# Side-chain swaps at a nanobody interface with CHCHD7

The helical face of coiled-coil-helix-coiled-coil-helix domain-containing protein 7 (CHCHD7) poses a mixed chemical problem. A hydrophobic patch lies beside a run of polar and charged side chains, so a binder has to cover the first without burying the second unpaired. The binder here is a nanobody (VHH). All structures and binding outcomes below come from computation, and none has experimental support.

Target sequence: MSRNVQRLRDHDTNPCLAETDASRQCMDDNNYRKDMCASYFLKYKNCRKFWHAIMIQRRRDDVKPNMPTADERENILKSIGGTPY

Starting nanobody: QVQLVESGGGLVQAGDSLRLSCAASGRSSLIFAAGWFRQALGKEREFVAVIDLIFDDTYYTDSVKGRFTISRDNAKNTVYLQMNSLKPEDTAVYYCARSTTYNKDLWYLPEVYDYWGQGTQVTVSS

Predicted structure:
């Protein structure tokens, strides 16, 4: 990965970076057996669904940016008591 | 401020079906759950059903399980309660509600709902 590709892993543009990394780590640890990592894939999928739903509500309400920034996401997760995925 | 408007109530006979609707309008904080509650005369408001507006998981009180179905239409910002096989015991004022709390273990409690409709009467005769 080039050093300039870090924006693809930018916390403001990728709300599910940690879940991506956790899924990759699970596969690396389990010889790429998908059945051993199903819970991690589910968490990633749910992370994507959660933040997409939030983005849609913000778009409806004309809140910019529609996808919350990393700081805004941290505040949202605090307000609901932790991650729901 | 979110405004909730219920419709679809009425007088029916036991065994009939009704579909309640709850249209939401206005600006709000983030909304995570939409629920239906009911209050029979002389009783406390009780939980009926809730839908997680993020993941679409649904939860029901035991007395309506298998007969009632909660659903939603995102484009219309509307939540529905399909009530089949109605019984006289289902007679109540039905209220829709929305919650800014994201905790499924608390969604059966009226106290965690921030927005309420005015209610619609459902009467089921013998």

Numbering runs sequentially along each chain and follows no antibody scheme. The target's hydrophobic patch includes F50, A53, I54, I76 and I80, with P84 in a nearby loop. N46 and K49 lie toward one end of the site, and Q57, R58, R60 and D61 toward the other.

In the starting model, CDR1 of the nanobody spans both kinds of surface. R27 hydrogen-bonds to the backbone of target D61, the I31 backbone bonds to target Q57, and L30 and F32 rest on the hydrophobic patch. In CDR2, binder I54 lies against target F50 and A53, and F55 against target N46, K49 and F50. From CDR3, Y102 covers target I80 and P84.

Every swap is in the nanobody. Each variant is built on, and compared with, the best design up to that point, called the baseline.

## CDR1 and the hydrophobic patch

It seems from the prediction that S28→L, L30→Y and I31→V, placed together in the starting design, are highly unfavorable to binding. In the baseline, S28 only grazes target D61, L30 fits against target I54, Q57 and I76, and I31 bonds to target Q57 through its backbone. The variant has no reliable docked structure. A tyrosine may be too large for the leucine's space, and a leucine at 28 offers nothing to an aspartate, but the three effects cannot be separated.

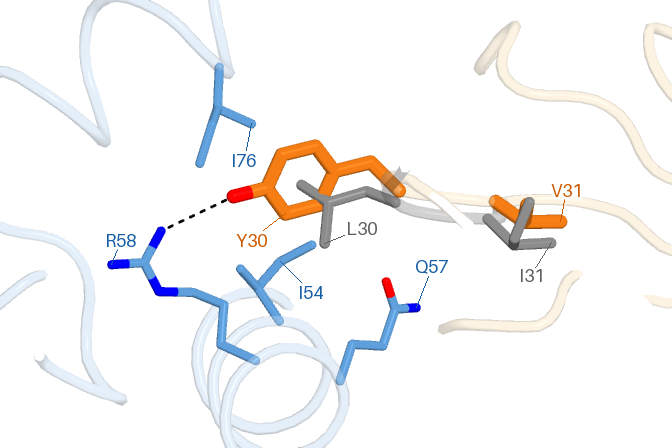
L30→Y and I31→V near target I54, Q57, R58 and I76, with old side chains in gray, new ones in orange and target residues in blue. In every panel, a dashed line is a polar contact in that particular model; the text counts only contacts that most of the models share.

The variant with S29→Y and L30→R has a lower predicted affinity than the baseline. S29 has little to lose, as it only skims target Q57, whereas arginine at 30 would bring a charge to the place where leucine meets target I54 and I76. That is a plausible cost, although the model settles on no dependable pose and cannot show what either new residue does.

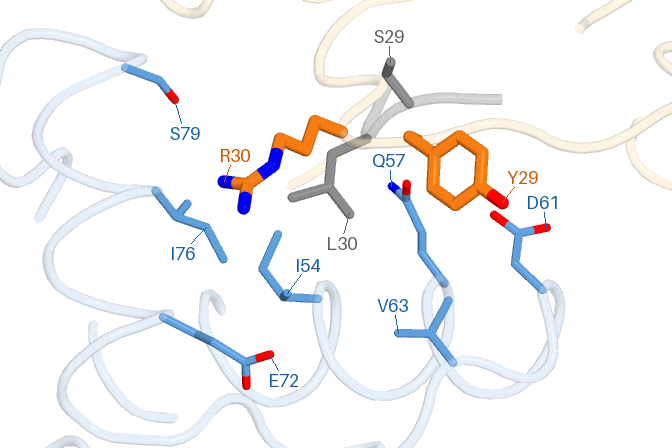
L30→R and S29→Y, with the variant laid onto the earlier pose, beside target I54, Q57, D61, V63, E72, I76 and S79.

Owing to F32→Y and F55→S, the modelled complex weakens greatly. Baseline F32 sits among target F50, I54 and I80, where an added hydroxyl would have no obvious partner. Serine at 55 removes the ring that covers target N46, K49 and F50. Either change could explain why no convincing complex forms.

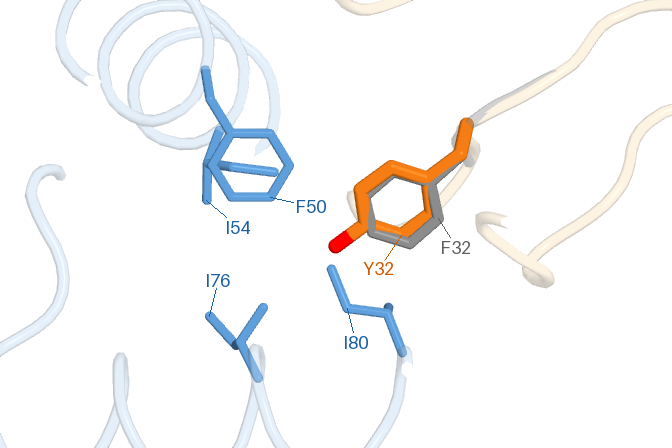
F32→Y, with the variant laid onto the earlier pose, among target F50, I54, I76 and I80.

With F32→H alone, affinity for the target will probably decrease. The nanobody adopts a different pose, in which the histidine merely brushes target K45 and has left the F50, I54 and I80 cluster. Histidine is flat like phenylalanine but smaller and much more polar, so this part of the patch appears to need more than a ring shape.

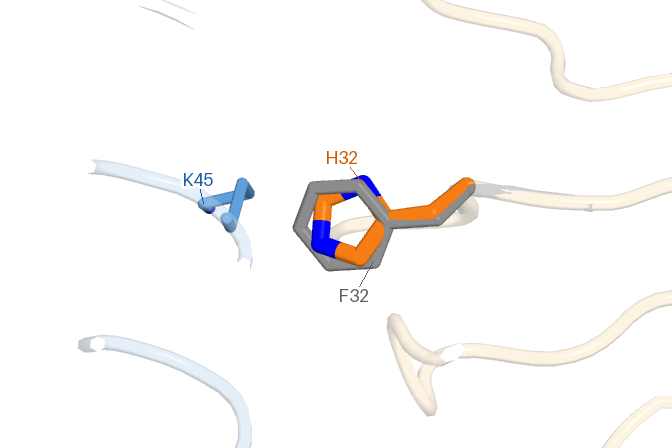
F32→H near target K45, with the old binder laid onto the new pose.

## Loop positions around the patch

T101→N, applied to the starting design, yields what is predicted to be a tighter binder. Neither threonine nor asparagine makes lasting contact with the target from this CDR3 position, so the contacts do not explain the gain. An effect on the loop that presents the neighboring Y102 is one possibility. N101 is carried into the baseline.

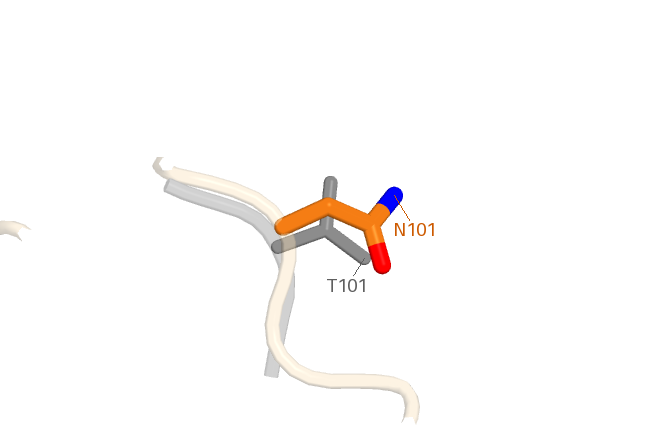
T101→N, with no target residue close enough to be drawn.

In the variant with F32→L and F55→I, the computed association with the target is much weaker than in the baseline. Here F32 still rests on target F50, I54 and I80, and F55 on target N46 and K49. With both rings replaced, no trustworthy pose emerges. Since both new side chains are nonpolar, hydrophobicity alone seems insufficient at one or both positions, and size or flatness probably matters too.

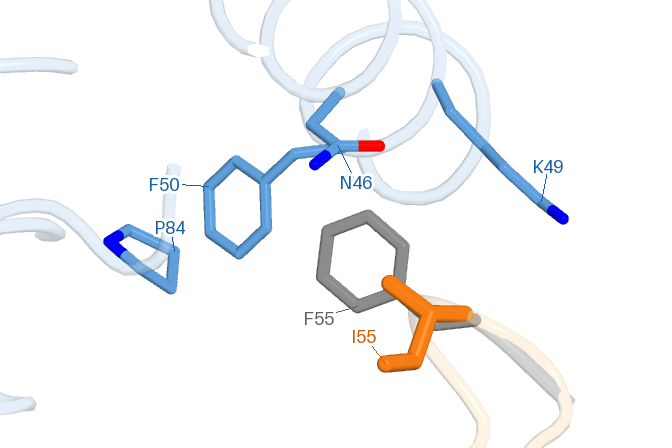
F55→I, with the variant laid onto the earlier pose, beside target N46, K49, F50 and P84.

G26→H, placed in the baseline, appears unfavorable to predicted binding. Glycine scarcely reaches target D61, whereas histidine lies against it, so the added contact brings no benefit. Glycine permits backbone angles that other residues adopt poorly, and the start of CDR1 may rely on that freedom.

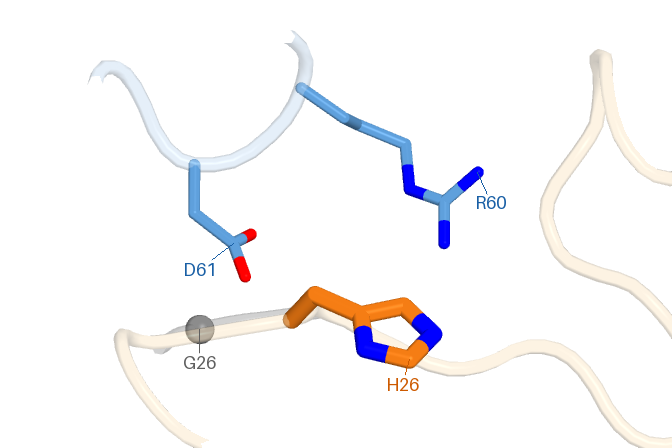
G26→H beside target R60 and D61.

For the S28→V and Y102→F variant, modelled affinity is far lower than the baseline's. Valine, like serine, makes only glancing contact with target D61. F102 keeps the tyrosine's contacts with target I80 and P84 and adds F50, while binder L30 loses its packing against target Q57. Each swap removes a hydroxyl, which could matter at a partly exposed edge, but the contacts neither single out one swap nor account for so large a drop.

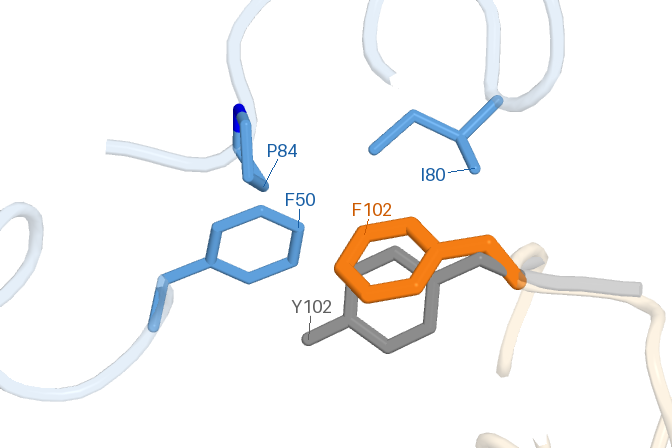
Y102→F beside target F50, I80 and P84.

## CDR1 and the polar end of the helix

As a result of I31→F, the complex is predicted to weaken. The backbone hydrogen bond to target Q57 survives, and the ring finds no new partner. Elsewhere, binder R98 now comes close to target R60. The larger side chain may shift the loops enough to bring these two positive charges together.

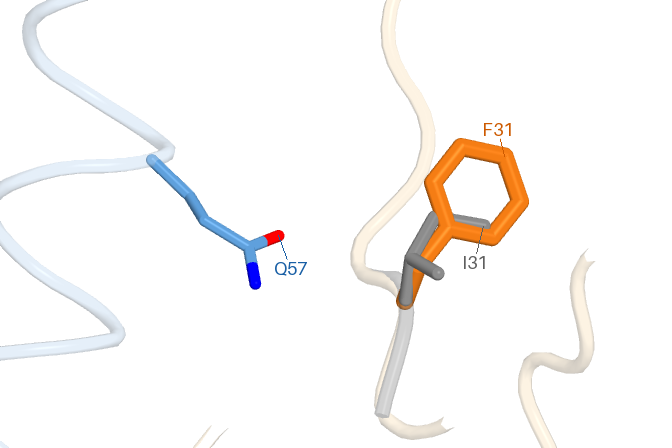
I31→F beside target Q57.

In the event of L30→W, affinity will probably fall steeply. Leucine fits against target I54, Q57 and I76, but with tryptophan the nanobody has no credible placement. Tyrosine and arginine at this position accompanied the same result, and this single swap supports the inference that the space suits a compact side chain.

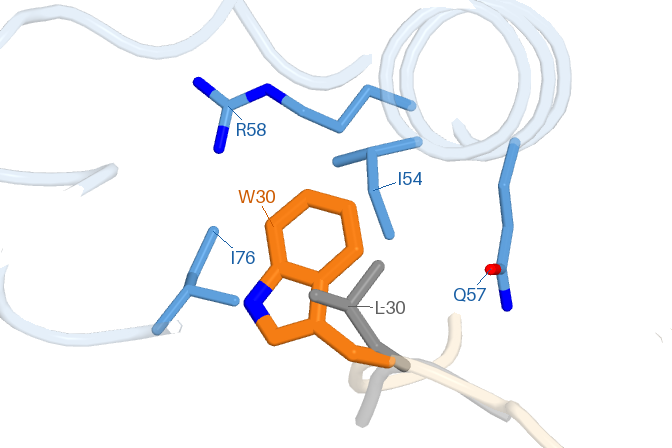
L30→W among target I54, Q57, R58 and I76.

S28→T, S29→Y and E111→G, applied together, yield a tighter binder in the prediction. Where S28 hardly met target D61, T28 hydrogen-bonds to it, bonds to the backbone of target Q57, and uses its own backbone to engage both residues. S29 had no stable partner, but Y29 lies along target R58, hydrogen-bonds to it, and makes a backbone bond to target D61. Tyrosine suits arginine because it offers both a flat face and a hydroxyl. Position 111, in CDR3, stays clear of the target before and after.

The neighbors adjust as well. Binder L30 trades its packing on target I54 and Q57 for a backbone bond to Q57, and both F55 and Y102 reach target F50. The new CDR1 network is the likeliest source of the gain, though no swap is isolated. Y29 also appeared in the weaker variant with R30, so its value probably depends on its neighbors. All three swaps enter the baseline.

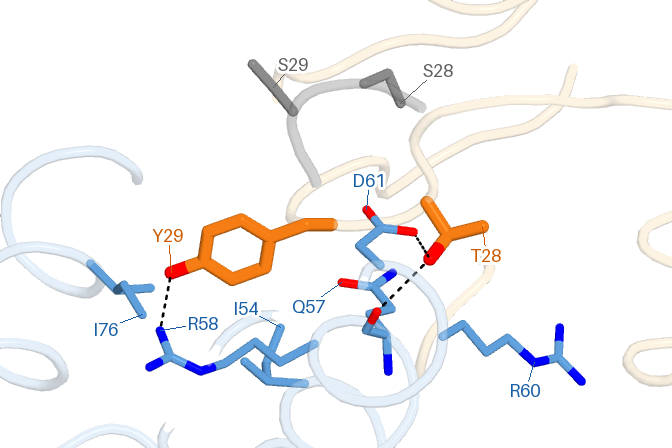
S28→T and S29→Y, with the old binder laid onto the new pose, beside target I54, Q57, R58, R60, D61 and I76.

In the variant carrying T28→S, Y29→P and N101→S, the predicted interaction is weaker than in the baseline. S28 only grazes target D61 and P29 only grazes target Q57, so the bonds made by T28 and Y29 are gone. Proline has neither a backbone NH nor a side chain able to bond to arginine. Binder R27 and L30 return to their starting contacts, and Y102 leaves target F50. Position 101 remains out of contact, and its share in the loss is unknown.

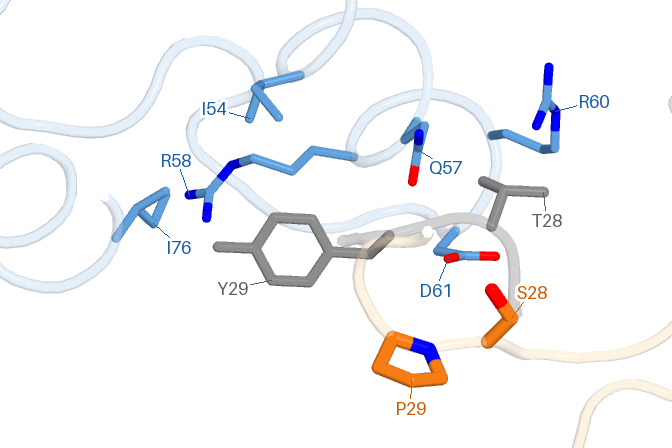
Y29→P and T28→S beside target I54, Q57, R58, R60, D61 and I76.

## The CDR2 edge and the CDR1 network

It seems that F55→I, on its own, is unfavorable to modelled binding. Phenylalanine spans target N46, K49 and F50, while isoleucine retains only K49. Binder Y29 gains packing against target I54, but this does not make up the difference. A shorter, branched side chain probably cannot cover the same stretch of helix as the ring.

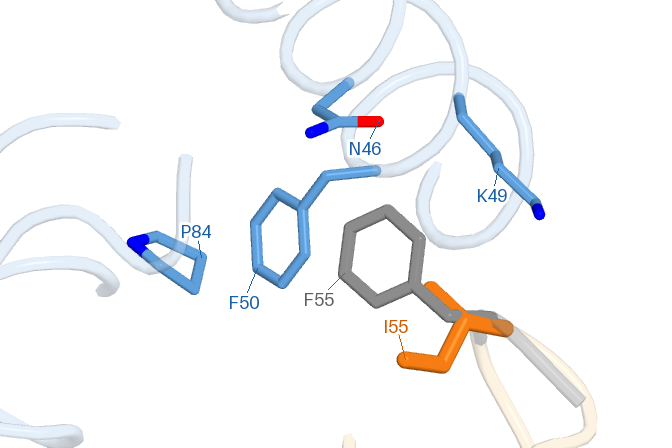
F55→I beside target N46, K49, F50 and P84.

The Y29→R, D56→F and Y102→H variant has a far lower computed affinity than the baseline. R29 skims target Q57 and keeps none of the tyrosine's contacts, perhaps because target R58 repels it. Binder T28 and L30 also lose their hydrogen bonds to target Q57, although L30 returns to target I54. F56 gives up the aspartate's faint contact with target K49 and finds no other. H102 packs against target I80 and bonds to its backbone, but leaves F50 and P84 uncovered. The loss could arise in any of the three loops.

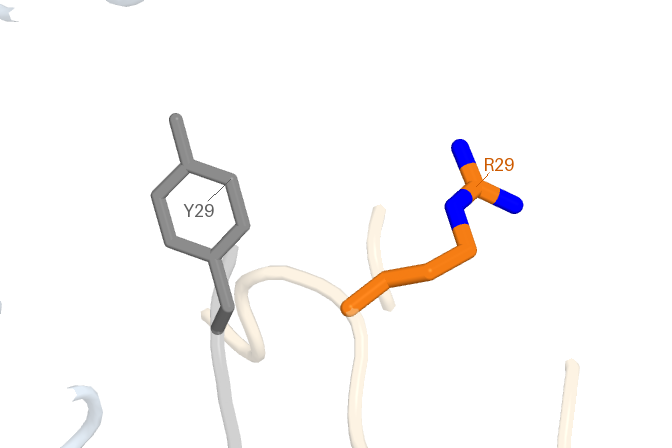
Y29→R, with the old binder laid onto the new pose and no target residue close enough to be drawn.

Owing to T28→S and Y29→S, the predicted complex weakens sharply. S28 is left with a marginal contact to target D61, and S29 with nothing steady. Binder L30 exchanges its backbone bond to target Q57 for its earlier packing on I54 and Q57, and Y102 loses target F50. Because this variant restores the starting CDR1 while keeping G111, it shows that the predicted benefit depends on the T28 and Y29 pair, without dividing the credit between them. Serine also has a hydroxyl, so threonine's branch may help by holding the loop in a shape suited to bonding.

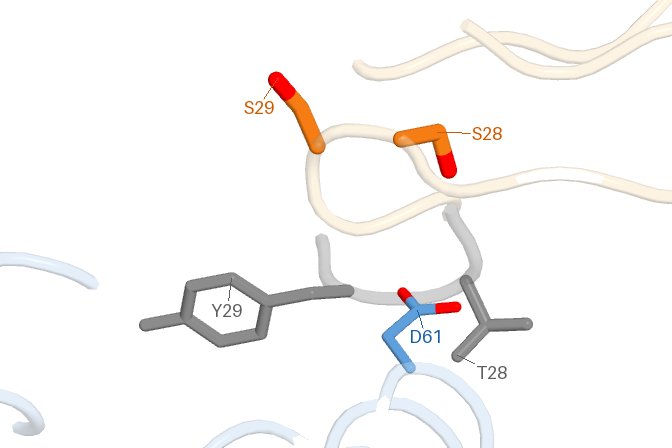
T28→S and Y29→S near target D61, with the old binder laid onto the new pose.

With R27→I, affinity for the target will probably decrease greatly. In this baseline the arginine makes only slight contact with target D61, and isoleucine packs against it more closely. However, binder T28 loses its hydrogen bonds to target Q57, and Y102 loses target F50. R27 may therefore matter for the positioning of CDR1, or as a positive charge near the aspartate, more than its direct contact suggests.

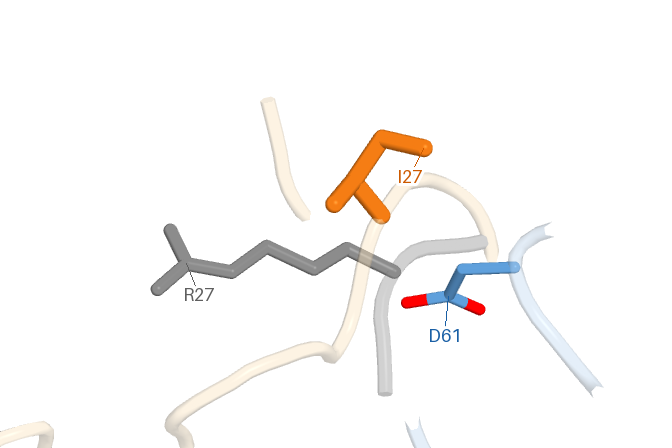
R27→I beside target D61.

## CDR3 and CDR2 on the flanks

N103→G and L109→N, applied to the baseline, yield a binder that is expected to be tighter. Neither CDR3 position holds a steady contact with the target, before or after. Binder Y29 gains packing on target I54, while Y102 loses target F50. These small shifts do not clearly explain the improvement. Glycine may ease a turn, and asparagine may suit an exposed position better than leucine. Both swaps are retained.

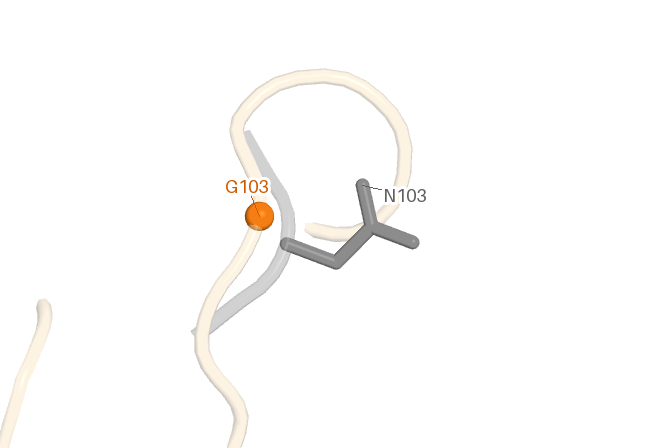
N103→G, with no target residue close enough to be drawn.

In the F55→V variant, modelled binding is weaker than in the baseline. Valine keeps the contact with target K49 but loses N46 and F50, just as isoleucine does. The agreement between these two single swaps suggests that the position needs the reach and breadth of the ring.

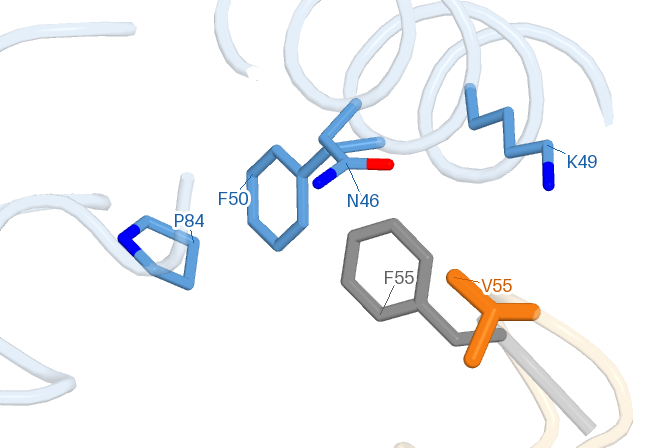
F55→V beside target N46, K49, F50 and P84.

## What the site favors

The best design overall carries S28→T, S29→Y, T101→N, N103→G, L109→N and E111→G. Its predicted binding is far better than that of the starting nanobody, and its interface is modelled with confidence.

Final nanobody: QVQLVESGGGLVQAGDSLRLSCAASGRTYLIFAAGWFRQALGKEREFVAVIDLIFDDTYYTDSVKGRFTISRDNAKNTVYLQMNSLKPEDTAVYYCARSTNYGKDLWYNPGVYDYWGQGTQVTVSS

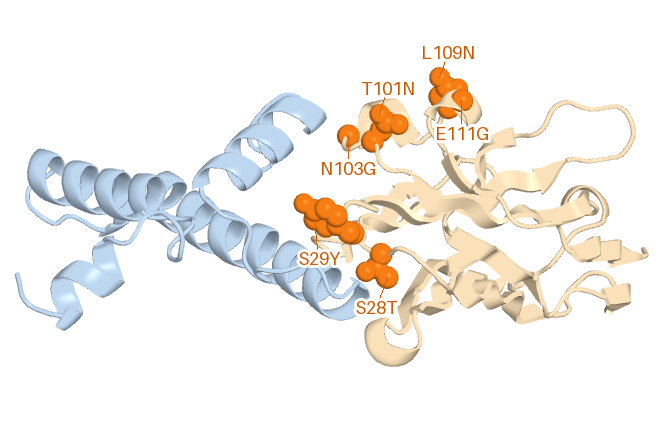
The whole final complex, with the target in pale blue, the binder in pale orange and the side chains that differ from the start as orange spheres.

At the polar end of the site, the predictions favor a CDR1 that hydrogen-bonds through both backbone and side chains. Binder T28, a small branched residue with a hydroxyl, engages target Q57 and D61 and rests against R60. Y29 supplies a polar aromatic partner for target R58 and also covers target I54. The backbones of L30 and I31 bond to target Q57, and framework N74, which was never varied, bonds to target R60.

On the hydrophobic patch, the predictions favor a compact leucine at binder position 30 against target I76, and a nonpolar ring at 32 against target F50, I54 and I80. A broad ring at 55 spans target N46, K49 and F50. Binder I54, also unvaried, covers target F50 and A53. Y102 covers target I80 and P84, though its replacements were tested only alongside other swaps.

The predictions argue against extra bulk at binder positions 26, 30 and 31, a polar ring at 32, short branched side chains at 55, and isoleucine in place of R27. Bringing positive charge near target R58 or R60 also looks risky. Closer packing on target D61 does not help by itself, whereas CDR3 positions that make no steady contact with the target can still improve the predicted complex.